Tuning a minibinder against a mushroom BTB domain protein

The starting design is a 92-residue minibinder that lays its second and third helices, the loop between them and its C-terminal tail against a BTB domain-containing protein from Agaricus bisporus. Every structure and every effect on binding described here is computed, not measured.

The target sequence: MANTHRHELYYIPAGDLHLQFGQTLFRIHSQFFLRESAYWRDRIAGLNQEGLDEHAPLLIEGVEAEDFARFLWIFYNPRIGNYNTSLGNWETILRLATHWDFPSVRELAVKHIDELQGA

The starting binder: SEKRKKIKKLLKELREILENYDGDPKKLDKALEIYASILELYGIESGYGFPFSGPPTPIEGIIFRDILLYWLDRLEEVDENPDKLDKYFPPQ

Modelled complex:
Amino acid sequence: MANTHRHELYYIPAGDLHLQFGQTLFRIHSQFFLRESAYWRDRIAGLNQEGLDEHAPLLIEGVEAEDFARFLWIFYNPRIGNYNTSLGNWETILRLATHWDFPSVRELAVKHIDELQGA
Amino acid sequence: SEKRKKIKKLLKELREILENYDGDPKKLDKALEIYASILELYGIESGYGFPFSGPPTPIEGIIFRDILLYWLDRLEEVDENPDKLDKYFPPQ
């Protein structure tokens, strides 16, 4: 039995990848992951029907849904090109970008962390 | 108000461009300009560019068109109910 709910922002109708973090369902575009992450290229290449619909999402453990939403902002930020956010958010983004091998996102996060800390 | 009339006009123009998107990156650039203008009328600062170097690939152009349509749908909800602005575009 699934006591799940769709994320209010990141359940995108055109998304091709369904993910579940805890009780939160996401629906997003896999292309950003394929382009930017060797980890996710490998993970998605190994799937056999998981993530194709809401009833068989790809289950992700070890990452909180709220942290994943903070990470997704990199690709979906409605203020396109305006990457102002808190140090705490950037630290979460850096952690996930490192964990999942997103080199360009990691580089962006380091730059913004350095700027916020006066470097 | 006159600001809301201008927003309605820009929303309609943006939707037309995105729904007729044919993969031409110049159309995506135009859509981004209109989108930024709408945000400016709401007092929302935006920038330009993506977290990638260079222009999007054709597949990524379609995905960015989808993302802009997604936020356009939200902006149309805000036009109908301004109380939703902070829900979709929370203060930074």

Much of the site is loop. The target's P78, R79 and I80 lie among binder residues that include Y35, W71 and F89. The binder's third helix also runs across the target's H29, Q31 and F32, with binder E60 forming a salt bridge to target R35. Each mutant is made from the running best, initially this design, and compared with it. All mutations are in the binder.

What does F89K do in the tail? It is predicted to diminish binding. The phenylalanine rests on target P78 while its backbone hydrogen bonds to target R79. Lysine keeps neither contact, only grazing target W73, and the whole binder shifts. A new salt bridge from binder D86 to target R79 does not make up the difference, which suggests the ring helps seat the tail.

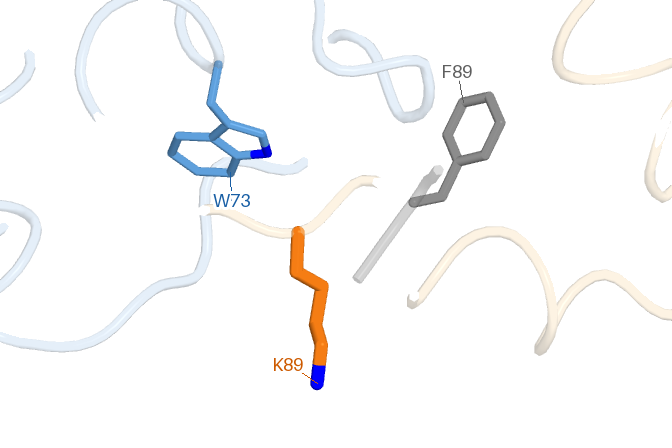
F89K near target W73, with the old binder laid onto the new pose, the old side chain in gray, the new one in orange and the target in blue. These views use one predicted model apiece and draw its polar contacts as dashes; the text counts only contacts that most of the models share.

Does G47E, in the loop between the second and third helices, make a difference? It ranks about the same and is not kept. The backbone hydrogen bond to target I80 survives, and the glutamate reaches target G81 and N82. There appears to be room for a side chain here, but no reward for this one.

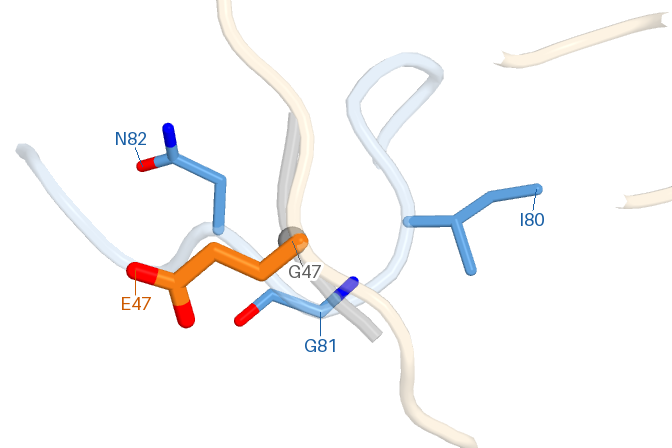
G47E beside target I80, G81 and N82.

How does Y35V fare in the second helix? It is expected to reduce affinity sharply. Tyrosine lies against target P78 and I80 and hydrogen bonds to the backbone of P78. Valine still touches the proline, but it has no hydroxyl and falls short of I80. Both reach and hydrogen bonding probably matter, though this mutant cannot separate them.

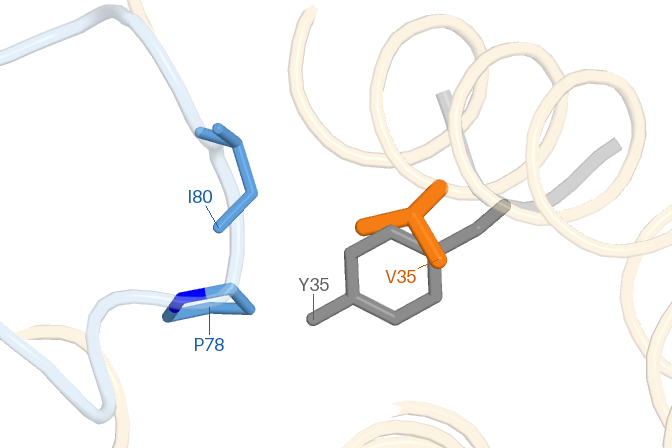
Y35V with target P78 and I80.

What about P51I+D66H+Q92S, spread over the loop, third helix and tail? The combination is predicted to be harmless, and the running best stands. Isoleucine gives up the proline's contacts with target I74 and Y83, histidine meets target A14 as the aspartate does, and serine only brushes target R79 and N84. The lost contacts look dispensable, although effects could be cancelling.

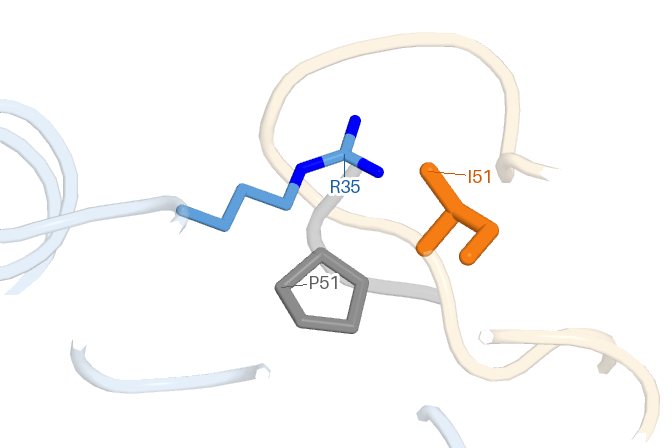
P51I and target R35, with the old binder laid onto the new pose.

Does Q92T matter at the very end of the chain? Predicted binding is essentially unchanged, so glutamine stays. Threonine remains against target N84 but loses the hydrogen bond to its backbone, along with the contact to target R79. Chain ends are often mobile, which may be why these interactions count for little.

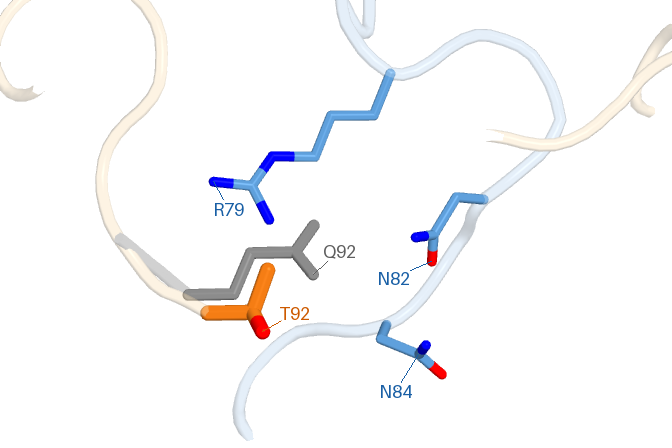
Q92T among target R79, N82 and N84.

What happens with E45P+I63T+D66E, in the loop and third helix? This mutant ranks far worse, and the model cannot place it reliably on the target. In the running best, the backbone of E45 hydrogen bonds to target N82, I63 nestles against target H29, Q31 and F32, and D66 touches target A14. Proline could distort the loop, or threonine could weaken the nonpolar contact, but the blame cannot be assigned.

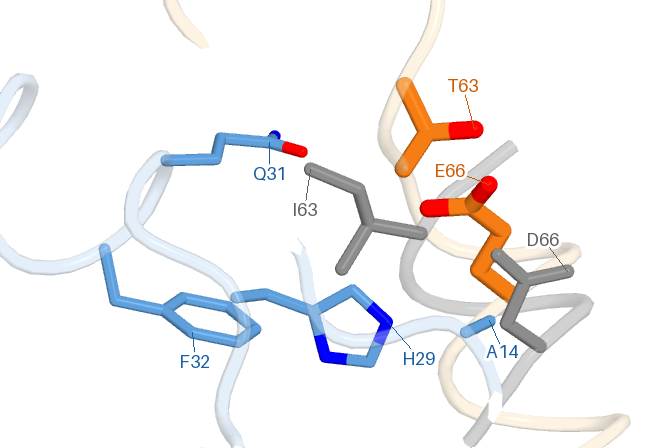
I63T and D66E with target A14, H29, Q31 and F32.

How does the second helix respond to L39E? The mutant is far less likely to bind, by the model, and has no dependable placement. Leucine only skims target P78 and R79, so lost contacts hardly explain so large an effect. One possibility is that a charge here is too buried, upsetting the binder's own packing beside the target loop.

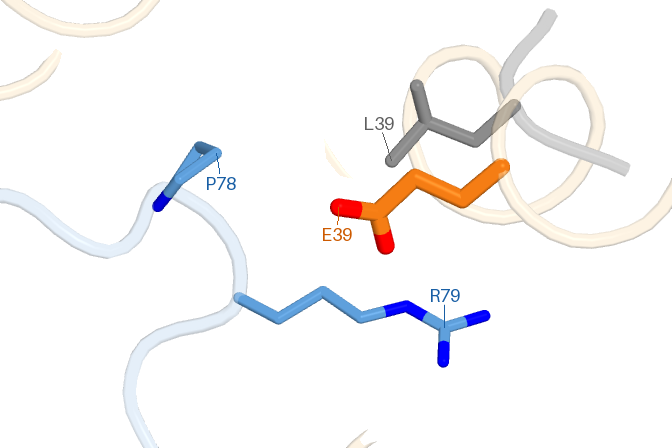
L39E near target P78 and R79.

And Y48K, back in the loop? It ranks level with the running best and is set aside. Tyrosine and lysine both sit at the fringe of target I80 and G81. Elsewhere binder F64 picks up target I80, while binder F52 lets go of target E36 and F75. An aromatic ring seems unnecessary at position 48.

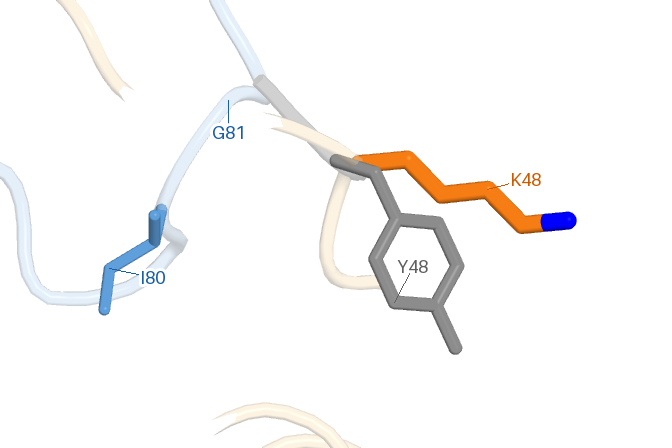
Y48K next to target I80 and G81.

What comes of exchanging aromatics in the third helix with W71Y? The swap is predicted to be harmful. Tryptophan hydrogen bonds to the backbone of target Y76 and leans on target P78. Tyrosine does both, and adds a bond to the backbone of target N77 and a contact with target I80, although binder L32 loses touch with I80. The contacts do not readily explain the drop; perhaps the larger indole fills the space better.

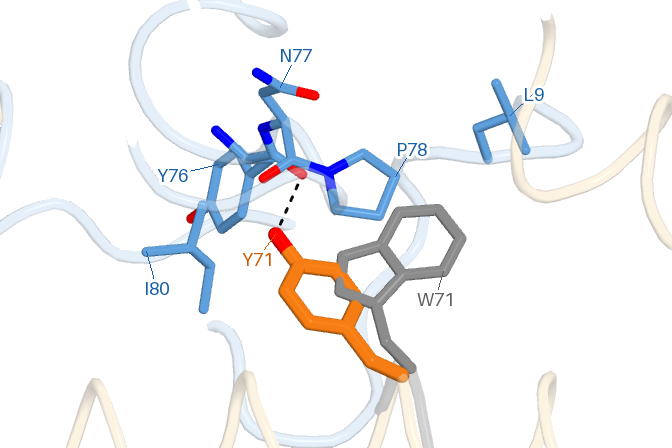
W71Y surrounded by target L9, Y76, N77, P78 and I80.

Does L68K+Y70I+Q92E, in the third helix and tail, shift the balance? Expected affinity stays about the same, and the starting design remains the running best. Position 68 leaves target I80, position 70 loses its hydrogen bond to the backbone of target L9 and only grazes target I12, and position 92 retains just its contact with target N84. New backbone hydrogen bonds from binder G49 and S53 to target G81 and S104, respectively, may compensate.

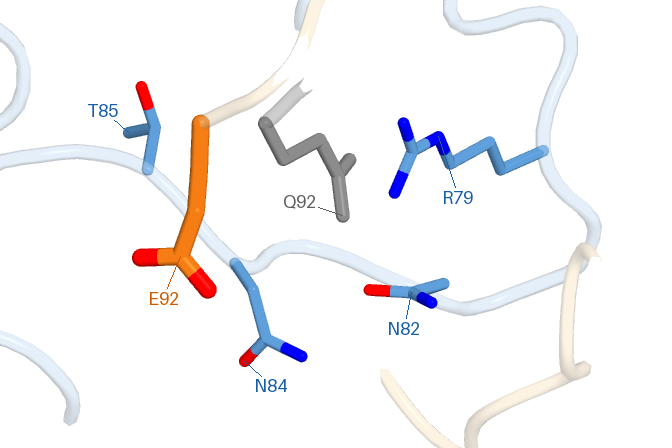
Q92E with target R79, N82, N84 and T85.

What does P55K do, in the loop leading to the third helix? It is predicted to boost binding and becomes the running best. Neither proline nor lysine makes a lasting contact with the target, so the contacts offer no explanation. A less constrained backbone or a longer-range effect of the positive charge could be responsible.

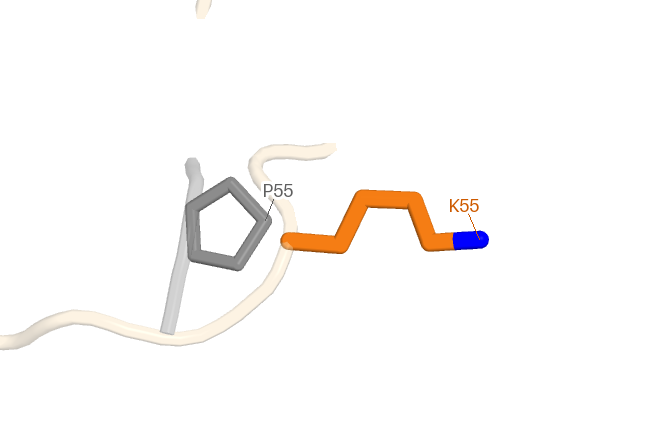
P55K, with no target residue close enough to be drawn.

With K55 in place, how does I59E fare near the start of the third helix? It is expected to enhance affinity and is carried forward too. Isoleucine makes only glancing contact with target Q31, and glutamate has no consistent partner. With no new bond to credit, a reasonable guess is that this edge position suits a polar side chain better than a greasy one.

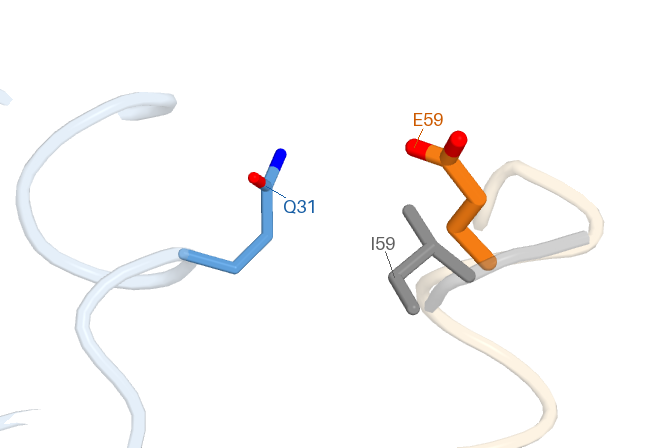
I59E beside target Q31.

What does D66E do on its own in the third helix? It is predicted to be harmless, but brings no gain and is dropped. The longer side chain keeps the contact with target A14 and adds a hydrogen bond to target H29. This points toward E45P or I63T as the trouble in the earlier triple mutant, although the background has since changed.

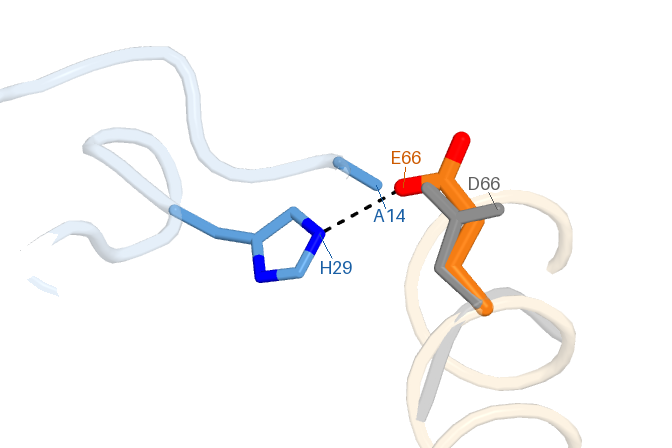
D66E with target A14 and H29.

How about I63Y+Y70N+F89Y, across the third helix and tail? This mutant ranks worse. Tyrosine at 63 keeps target H29 and Q31 but loses F32. Asparagine at 70 gives up the bond to the backbone of target L9 and only brushes target P13, while tyrosine at 89 preserves the phenylalanine's contacts. Since an earlier mutant sheds Y70 without a net penalty, I63Y is a plausible culprit, but it is not tested alone.

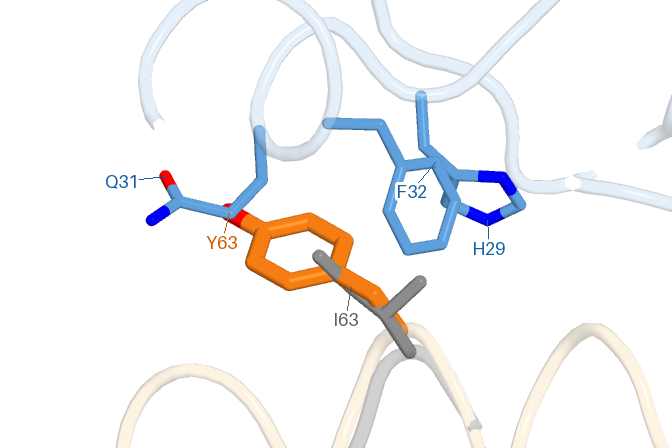
I63Y against target H29, Q31 and F32.

What follows from Y48T+E60D+G61L, in the loop and third helix? Together they are predicted to be helpful, and all three join the running best. Threonine stays at the margin of target I80 and G81. Aspartate keeps the salt bridge to target R35 while releasing target Q31, and leucine has no regular target partner. Elsewhere, binder E59 now meets Q31 and binder D66 hydrogen bonds to target H29. Replacing glycine may steady the helix, but no single mutation can claim the gain.

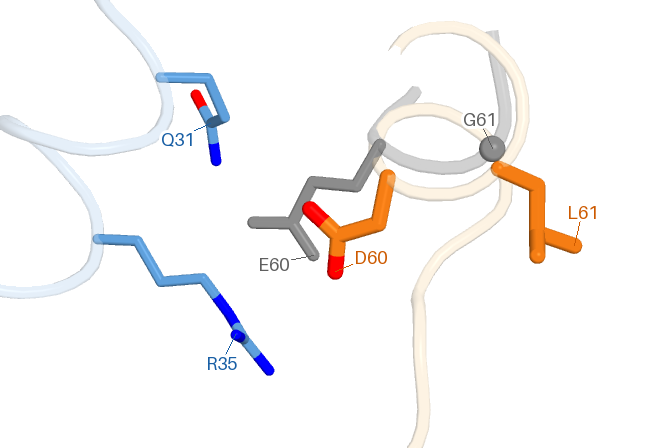
E60D and G61L with target Q31 and R35.

Does L39I change things in the second helix? It ranks about the same, so leucine stays. Isoleucine lightly touches target R79 as well as P78, and binder F89 gains a contact with R79. Set beside L39E, this suggests that nonpolar character matters more here than exact shape.

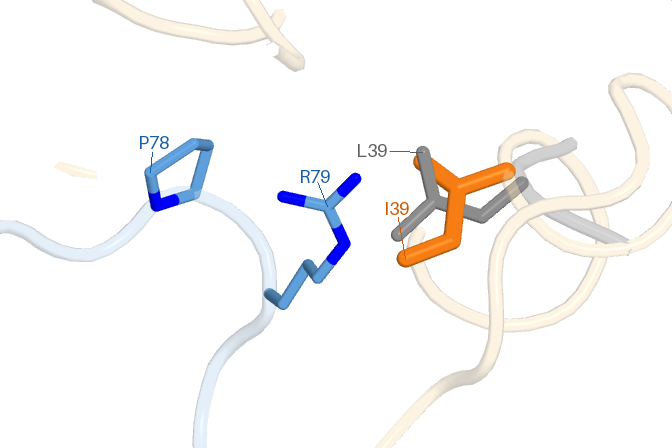
L39I near target P78 and R79.

What is the effect of L32Y+D66L+K87R, each in a different helix? The set is predicted to diminish binding. Tyrosine still meets target I80, and arginine preserves the lysine's salt bridge to target E8. Leucine at 66 touches target A14 and H29 but cannot make the aspartate's hydrogen bond to the histidine. That loss may contribute, as may the extra bulk at 32, but the effects cannot be untangled.

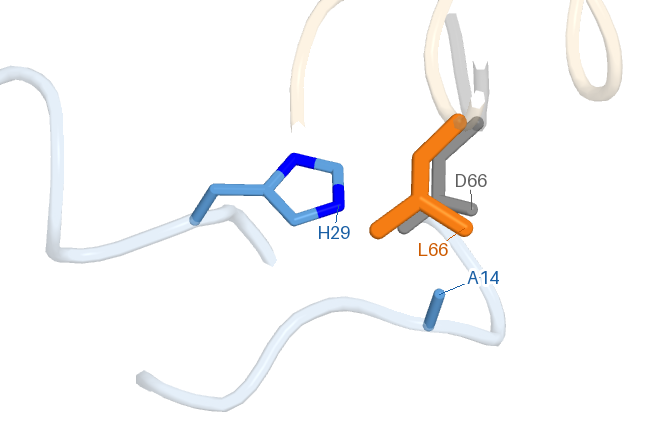
D66L with target A14 and H29.

Is the loop sensitive to a shorter acid, as in E45D? Predicted affinity hardly moves, and the mutation is not adopted. Both side chains linger at the edge of target R79 and N82, so the length of the acid seems to matter little.

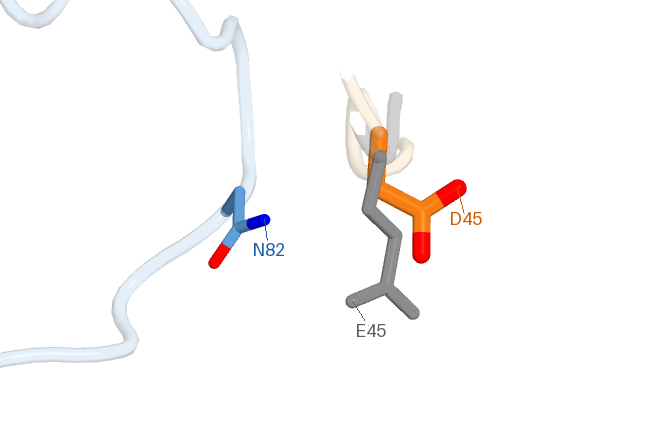
E45D beside target N82.

What if E45Q removes the charge instead? This also ranks alongside the running best, which stays as it is. Glutamine turns a faint contact with target N82 into a backbone hydrogen bond, with no predicted benefit. The negative charge appears dispensable despite the nearby target R79.

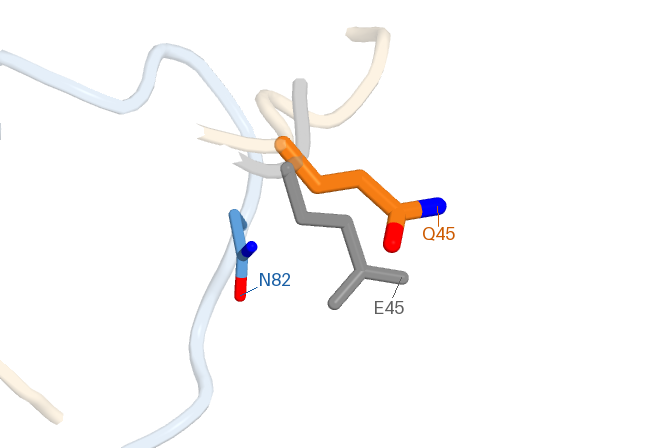
E45Q beside target N82.

The best design overall is therefore Y48T+P55K+I59E+E60D+G61L. It ranks far better than the start, and its interface is predicted with confidence.

Its sequence: SEKRKKIKKLLKELREILENYDGDPKKLDKALEIYASILELYGIESGTGFPFSGKPTPEDLIIFRDILLYWLDRLEEVDENPDKLDKYFPPQ

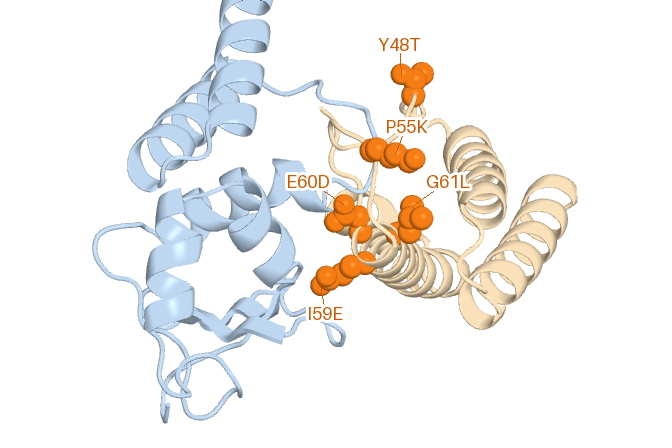
The whole final complex, with the target in pale blue, the binder in pale orange and the side chains that differ from the start as orange spheres.

So what does this target want from a binder? The predictions favor aromatic side chains around the target's Y76 to I80 stretch, where rings can cover P78 and hydrogen bonds can reach exposed backbone. That means binder tyrosine at 35, tryptophan at 71 and a ring such as phenylalanine at 89, backed by leucine or isoleucine at 39. On the other side of the site, the best design keeps binder I63 against target F32 and an acid at 60 facing target R35, though neither position is tested alone. Aspartate or glutamate at 66 can hydrogen bond to target H29.

The changes to avoid, by these predictions, are shrinking binder Y35 or W71, putting an acid at 39 and putting lysine at 89, while replacing I63 calls for caution. Binder positions 45, 47, 48 and 92 tolerate the substitutions tried, and an added hydrogen bond is no guarantee of a better rank. The predicted gains come from the rim, where the loop runs into the third helix. There the model favors lysine at 55, glutamate at 59, and T48, D60 and L61 as a group, with the aromatic center left intact.